Recognition of an Actinomycete Restriction Endonuclease by a Nanobody

A surface that mixes hydrophobic side chains, acidic groups and exposed backbone sets a binder a difficult task: it must cover the nonpolar parts without leaving polar groups stripped of water and unpaired. The site considered here, formed by helices and loops of a restriction endonuclease from Actinomycetes, was such a surface. All structures and effects on binding below were computed, and none was measured.

The target sequence was: MSGTHTVLYDPHGLIEAQLPLDRTPYEALVTAVLAWKDPHLETRDYEQIALQLTGHARAVAAGVQHHAAALPKNDGRGALAEVILREAARRLSAPPEGTARCAQNRARIVRALYTRLDRLTEALPADT

The starting nanobody was: EVQLVESGGGLVQPGGSLRLSCAASRFTSIIPSMYWVRQAPGKGLEWVSEIKVKTGTTKYPDSVKGRFTISRDNAKNTLYLQMNSLRPEDTAVYYCAARVSLYTSSGIPLPKVYRGQGTLVTVSS

Modelled complex:
């Protein structure tokens, strides 16, 4: 047996949840997952992918909620964001499954939330 | 498997400085981002710095901005945290963390976060 391992994997996302939002590594994952045609991964791989996408989706949703709250009450983008956030919360309430379908559904949620975040950040003029 | 080994913790007086190090090894892929996070006694985890490995761009929360500096020595694959003007509320176990893209057997990138065992920093008179 080699010596003591000095690194700890974060399987429940406790550290990741505290980190600044970083879309870059997840954009590649979302793209790859949504491009699947006939994937042949192990159940554990599907579970891990769905888990990572779920945690990330919640982080993006928090960003969407933050920016939407800063909009005037009568701004239609806020109403749309609320609808998308409510649907995302509903879909994410179930535990991730170890299937390609679950992983792809979670990737679609992330993509929808990215779109909302991008539209909300376009609402901030350069002088704000 | 990846390894992150923190060092440099210890006891320091308020207003003092410490430099933490984190040796990273056994990475088989590029590490996009590295971080320092901390956990004070009885408290939750709090990130305290980020560095983007490719660009060198850094980011800090307001609680440490201006007092802490993250840096990396690419040749030694070592991450540093310079902590100045330390306060009793900075007392915590400090963890080095990395976001790593590991690949499934079919080549799908899977982002994962790893941390080390931590090093204790105590700021007290």
């Amino acid at each position: 047996m080699s010596g003591t391992h000095t690194v700890l994997y974060d399987p429940h996302g406790l550290i990741e949840a505290q980190l600044p939002l970083d879309r870059t590594p997840y954009e590649a994952l979302v793209t790859a997952v949504l491009a699947w045609k006939d994937p042949h991964l192990e159940t554990r791989d599907y579970e891990q992918i769905a888990l990572q996408l779920t945690g990330h989706a919640r982080a993006v949703a928090a960003g969407v909620q933050h920016h939407a709250a800063a909009l005037p009450k009568n701004d239609g983008r806020g109403a749309l964001a609320e609808v998308i956030l409510r649907e995302a919360a509903r879909r994410l309430s179930a535990p991730p499954e170890g299937t390609a379908r679950c992983a792809q559904n979670r990737a679609r949620i992330v993509r929808a939330l990215y779109t909302r975040l991008d539209r909300l950040t376009e609402a901030l003029p350069a002088d704000t | 498997e990846v390894q992150l080994v923190e060092s440099g913790g210890g006891l320091v007086q308020p207003g003092g400085s410490l430099r933490l190090s984190c040796a990273a090894s056994r990475f088989t892929s590029i590490i996009p981002s590295m971080y320092w996070v901390r956990q004070a006694p009885g408290k939750g985890l709090e990130w305290v710095s980020e560095i983007k490995v490719k660009t060198g761009t850094t980011k800090y929360p307001d609680s440490v901005k201006g007092r802490f500096t993250i840096s990396r020595d690419n040749a030694k694959n070592t991450l540093y945290l310079q902590m100045n003007s330390l306060r009793p509320e900075d007392t915590a176990v400090y963890y080095c963390a990395a976001r790593v893209s590991l690949y499934t057997s079919s080549g799908i990138p899977l982002p994962k976060v790893y941390r080390g065992q931590g090093t204790l920093v105590t700021v007290s008179s």

Numbering runs sequentially along each chain and follows no antibody scheme. In the starting model, the nanobody's third binding loop, CDR3, laid Leu110, Pro111 and Val113 against the target's helices. Its Val113 and Arg115 formed backbone hydrogen bonds with target Asp10 and Leu8, while its Tyr35 and Trp47 covered target Leu19 and Pro20. Binder Lys52 and Arg99 made salt bridges to target Asp22 and Glu16. Each mutant was made from, and compared with, the best design so far.

The first mutant combined Ser105→Asp, Ile108→Thr and Lys112→Arg in CDR3. Ser105 had no lasting contact, Ile108 grazed target Leu29, Ala32, Trp36 and Ile49, and Lys112 just reached target Gln48. It came out ahead in the prediction and was carried forward. Thr108 settled against target Ile49, while Arg112 lay on target Tyr9 and hydrogen-bonded to Gln48. A closer fit at either position could have contributed.

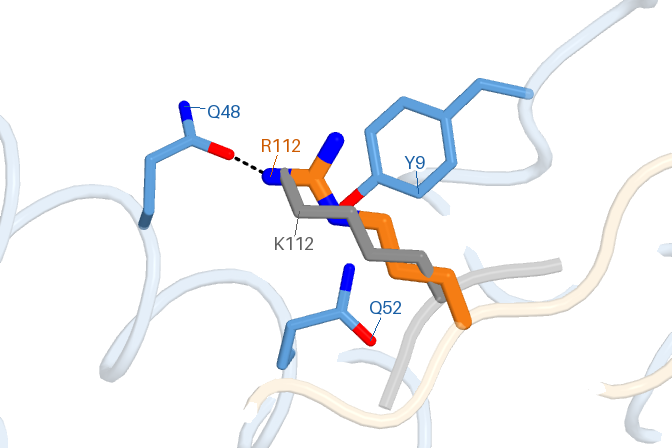
Lys112→Arg beside target Tyr9, Gln48 and Gln52, with the old side chain gray, the new one orange and target residues blue. Dashes in these pictures mark polar contacts in a single prediction; the text follows the consensus of the predictions, so the two can differ.

Tyr35→Ile in CDR1 was next paired with Asp105→Tyr. Tyr35 had covered target Leu19 and Pro20, whereas Asp105 had no steady partner. The modelled interaction got weaker. Ile35 reached only Leu19, and Tyr105 found nothing to hold. Aromatic rings stack well on proline, so losing that contact was a plausible cause.

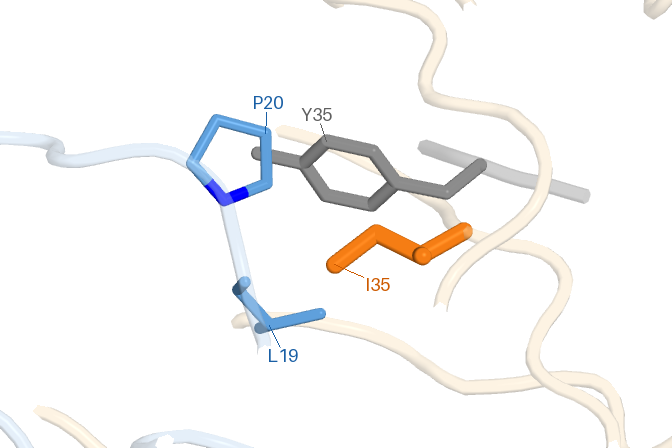
Tyr35→Ile beside target Leu19 and Pro20.

Another mutant replaced the same ring through Tyr35→Pro and added Lys59→Arg in CDR2, where the lysine had skimmed target Pro20. The pair was predicted to be harmful. Pro35 retained only target Leu19, and although Arg59 leaned on Pro20, binder Glu50 lost its contact there. The arginine apparently could not stand in for the ring.

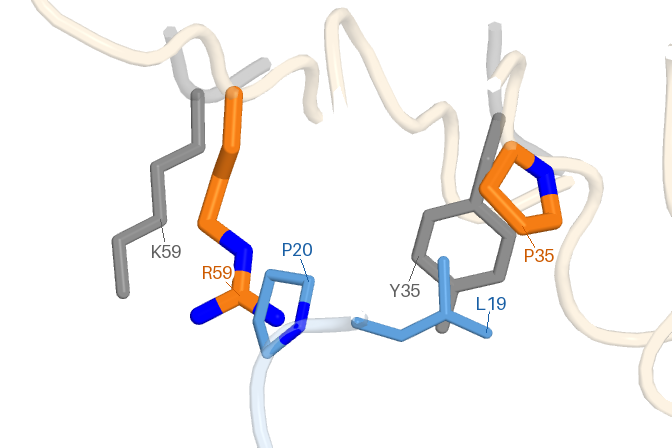
Tyr35→Pro and Lys59→Arg near target Leu19 and Pro20.

Tyr35→Ile was then combined with Val113→Pro. Besides pairing its backbone with target Asp10, Val113 had nestled against Ile15, Glu16 and Leu19. This mutant fell far behind in the prediction. No reliable bound arrangement emerged, so its contacts could not be read. Proline lacks an amide hydrogen and may have disrupted the backbone pairing, compounding the loss of Tyr35.

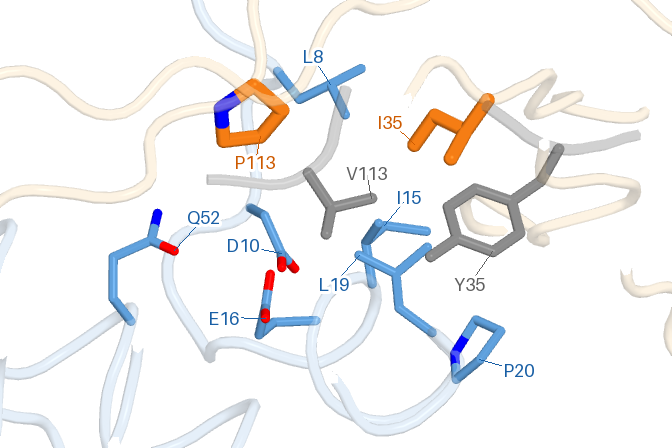
Val113→Pro and Tyr35→Ile with target Asp10, Ile15, Glu16, Leu19 and Pro20.

Arg99→Asn and Pro109→Glu both altered CDR3. Arg99 had formed a salt bridge with target Glu16, touched Asp22 and hydrogen-bonded to the backbone of Pro20, while Pro109 had rested on target Ala28 and Leu29. The modelled interaction became much weaker, and the nanobody could not be placed with confidence. A carboxylate on that nonpolar patch would probably be costly, though Asn99 may have shared the blame.

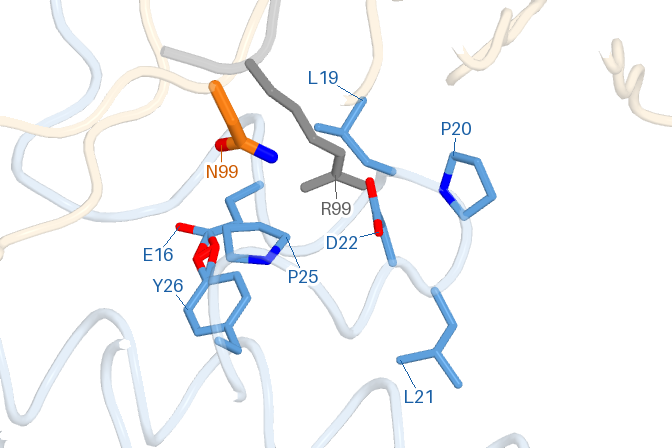
Arg99→Asn near target Glu16, Pro20 and Asp22.

The next mutant carried Lys59→His, Pro111→Arg and Arg112→Tyr. On the target, Lys59 had brushed Pro20, Pro111 had fitted against Pro25, Tyr26 and Leu29, and Arg112 had engaged Tyr9 and Gln48. The set was predicted to be very harmful and yielded no dependable complex. Forcing a long, charged side chain into the proline's hydrophobic seat was a likely cause, but was not tested alone.

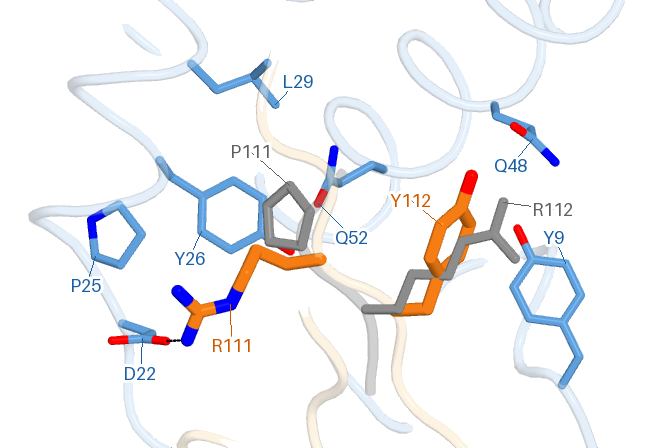
Pro111→Arg and Arg112→Tyr with target Tyr9, Pro25, Tyr26, Leu29 and Gln48.

Arg99→Lys, made together with Asp105→Tyr at the noncontacting position, changed the partner of target Glu16 while preserving its charge. The mutant came out behind in the prediction. Lys99 only grazed target Glu16, Leu19, Asp22 and Tyr26, and Tyr105 again had no partner. Charge alone did not reproduce the arginine's contacts, although the tyrosine might also have carried a cost.

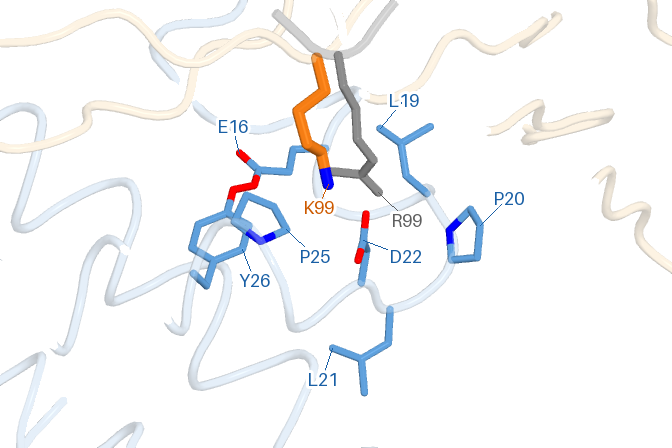
Arg99→Lys among target Glu16, Leu19, Asp22 and Tyr26.

Ser33→Thr in CDR1 accompanied Thr104→Leu in CDR3. Ser33 had scarcely reached target Asp22, and Thr104 had lain against target Asp45. The modelled interaction got stronger, and both replacements were kept. Thr33 behaved much like the serine, but Leu104 met target Leu41 and Ile49, and binder Thr108 gained a hydrogen bond to target Trp36. The added hydrophobic burial offered the likeliest explanation.

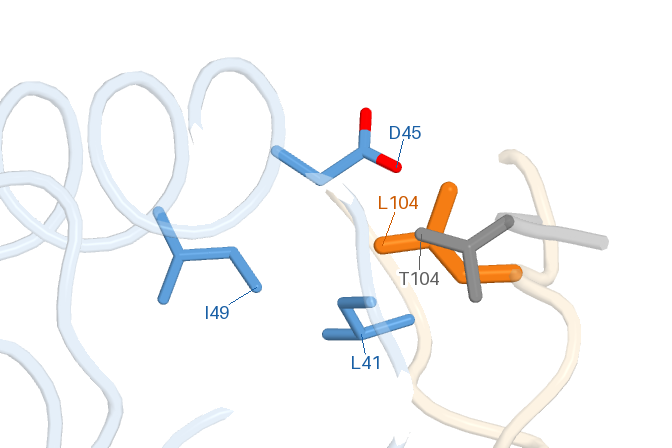
Thr104→Leu beside target Leu41, Asp45 and Ile49.

Asp105→Ser and Arg112→Lys restored two starting residues. Asp105 still lacked a partner, while Arg112 now both rested on and hydrogen-bonded to target Tyr9. The pair was predicted to be harmless, but brought no gain and was not kept. Lys112 preserved both interactions and Ser105 merely brushed target Leu41, suggesting that either basic residue could serve at 112.

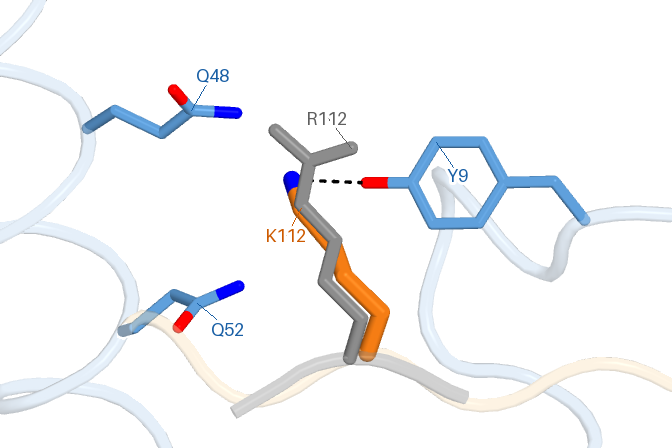
Arg112→Lys near target Tyr9, Gln48 and Gln52.

Arg99→Tyr and Arg112→Val replaced one arginine that by now bridged target Glu16 and Asp22, and another that held target Tyr9. The prediction came out about level, leaving the best design so far unchanged. Tyr99 hydrogen-bonded to Glu16 and lay against target Leu19, Pro25 and Tyr26, Val112 still touched Tyr9, and binder Thr33 gained a hydrogen bond to Asp22. These contacts may have offset the lost salt bridges.

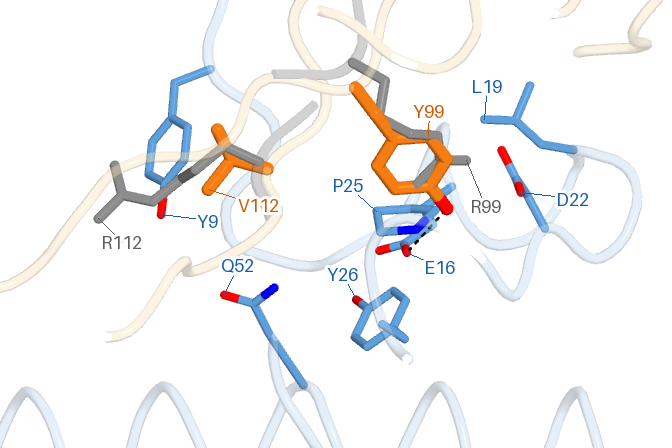
Arg99→Tyr and Arg112→Val with target Tyr9, Glu16, Leu19, Asp22, Pro25 and Tyr26.

Arg99→Gly with Thr108→Val removed both the bridging side chain and the hydroxyl of the residue bonded to target Trp36. The modelled interaction stayed about as strong, and the mutant was set aside. Gly99 made no steady contact, Val108 pressed against target Trp36 and Ile49, and Thr33 again bonded to target Asp22. Valine, being close to threonine in shape, perhaps filled the same space, and the arginine seemed dispensable in this setting.

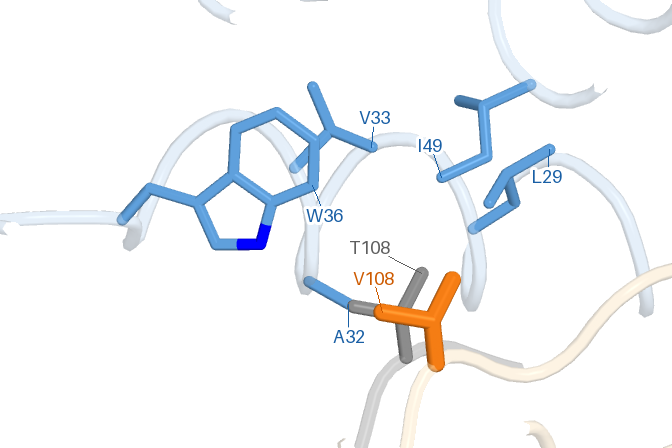
Thr108→Val among target Leu29, Ala32, Val33, Trp36 and Ile49.

Arg99→His came with Pro109→Leu, altering the partner of target Glu16 and Asp22 and a proline seated on target Ala28, Leu29 and Ala32. The prediction put this mutant behind. Both new residues made only glancing contacts, and binder Lys52 lost its salt bridge to Asp22. Since a mutant with no side chain at 99 had been tolerated, the proline's fit or rigidity may have been the greater loss.

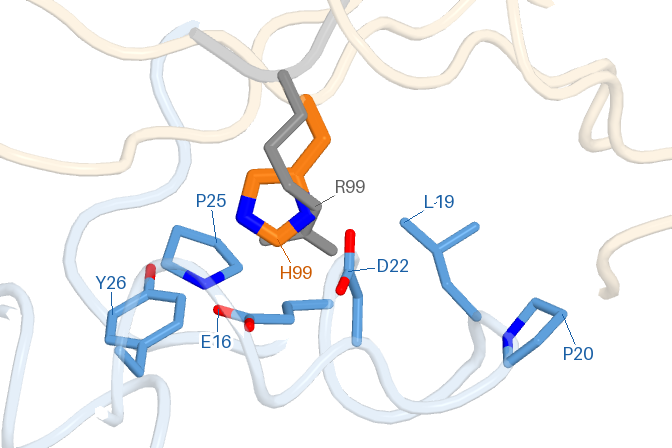
Arg99→His near target Glu16, Asp22 and Tyr26.

Thr108→Ile, Arg112→Lys and Val113→Leu changed residues hydrogen-bonded to target Trp36, Tyr9 and Asp10, respectively. Together they were predicted to be harmful. Ile108 touched target Ile49 instead, Lys112 bonded to target Gln48, and Leu113 kept target Ile15 and Leu19 but lost the backbone bond. Extra bulk at 108 or 113 may have displaced the loop.

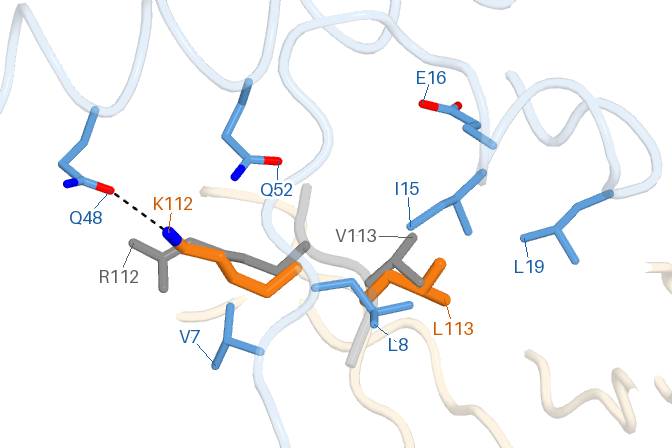
Val113→Leu and Arg112→Lys with target Ile15, Glu16, Leu19 and Gln48.

Thr108→Ile and Arg112→Lys, at the contacts with target Trp36 and Tyr9, were also tried with Val113 intact. The modelled interaction again weakened. Lys112 held on to Tyr9, but Ile108 traded Trp36 for Ile49, and binder Leu104 and Pro109 slipped off target Leu41 and Leu29. As Lys112 had been tolerated earlier, the larger isoleucine was the more probable cause.

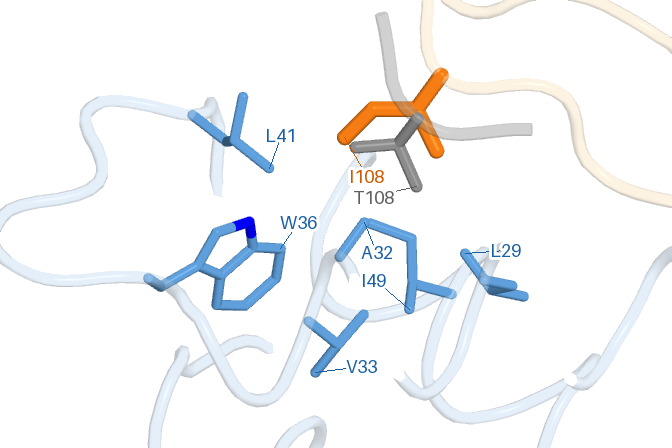
Thr108→Ile among target Leu29, Trp36, Leu41 and Ile49.

Ser101→Ile in CDR3 was then joined to Arg112→Lys. Ser101 had lightly touched target Pro25, and Arg112 had bonded to target Tyr9. This mutant moved ahead in the prediction and became the best design so far. Ile101 still only brushed Pro25, and Lys112 lay on Tyr9 without the hydrogen bond. The contacts did not explain the gain.

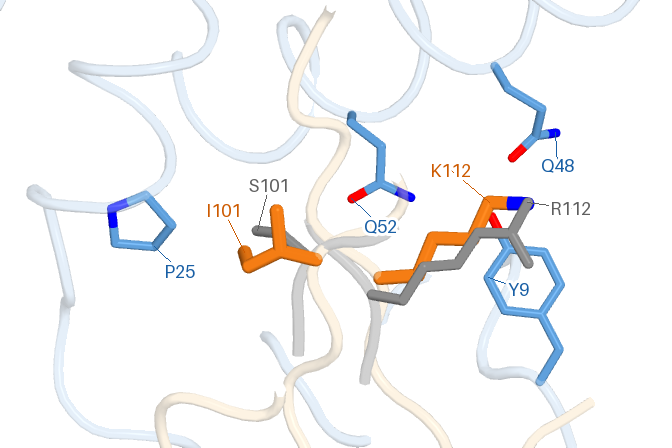
Arg112→Lys and Ser101→Ile with target Tyr9, Pro25, Gln48 and Gln52.

Thr33→Arg, Arg99→Thr and Thr108→Leu were made together. On the target, Thr33 had grazed Asp22, Arg99 had bridged Glu16 and Asp22, and Thr108 had bonded to Trp36. The combination was predicted to be harmful. Arg33 formed a salt bridge to Asp22 as binder Lys52 lost its own, Thr99 had no steady partner, and Leu108 met target Leu29. Binder Leu104 again left target Leu41, consistent with crowding at 108, although the separate effects were unresolved.

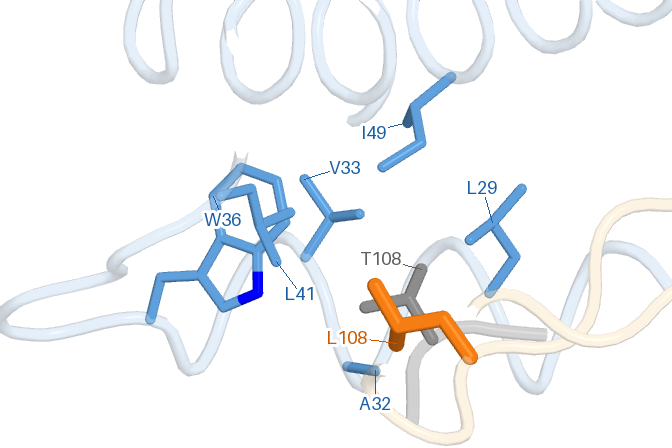
Thr108→Leu among target Leu29, Trp36, Leu41 and Ile49.

The best design overall differed from the start by Ser33→Thr, Ser101→Ile, Thr104→Leu, Ser105→Asp and Ile108→Thr, with position 112 back at lysine. It came out far ahead of the start in the prediction, and its interface was modelled with confidence.

Its sequence was: EVQLVESGGGLVQPGGSLRLSCAASRFTSIIPTMYWVRQAPGKGLEWVSEIKVKTGTTKYPDSVKGRFTISRDNAKNTLYLQMNSLRPEDTAVYYCAARVILYLDSGTPLPKVYRGQGTLVTVSS

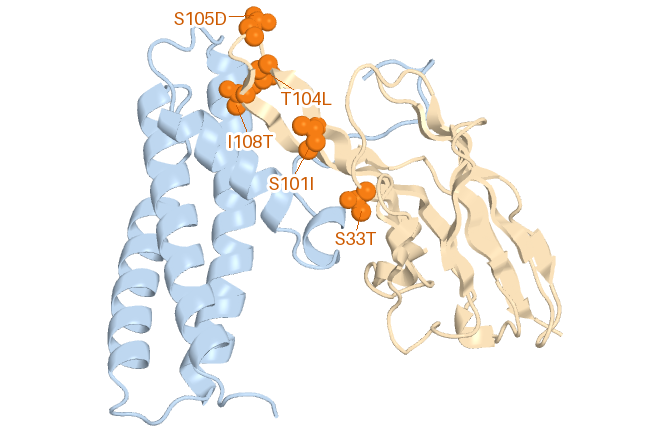
The whole final complex, with the target pale blue, the binder pale orange and side chains that differ from the start as orange spheres.

The predictions favored a binder that paired the backbone of Val113 and Arg115 with target Asp10 and Leu8, seated compact prolines at 109 and 111 on the helix bearing target Leu29, and kept an aromatic Tyr35 over target Leu19 and Pro20. They also favored a hydrophobic Leu104 near target Leu41 and Ile49, and a small branched residue, threonine or perhaps valine, at 108 beside target Trp36. Lys52 and Arg99 complemented the target's acidic groups, though some mutants tolerated tyrosine or glycine at 99, and position 112 accepted arginine, lysine or valine. Because replacements came in groups, these preferences remained inferences. With that caution, the predictions argued against removing the ring at 35, enlarging 108, putting charge or bulk at 109 or 111, and disturbing the backbone pairing at 113.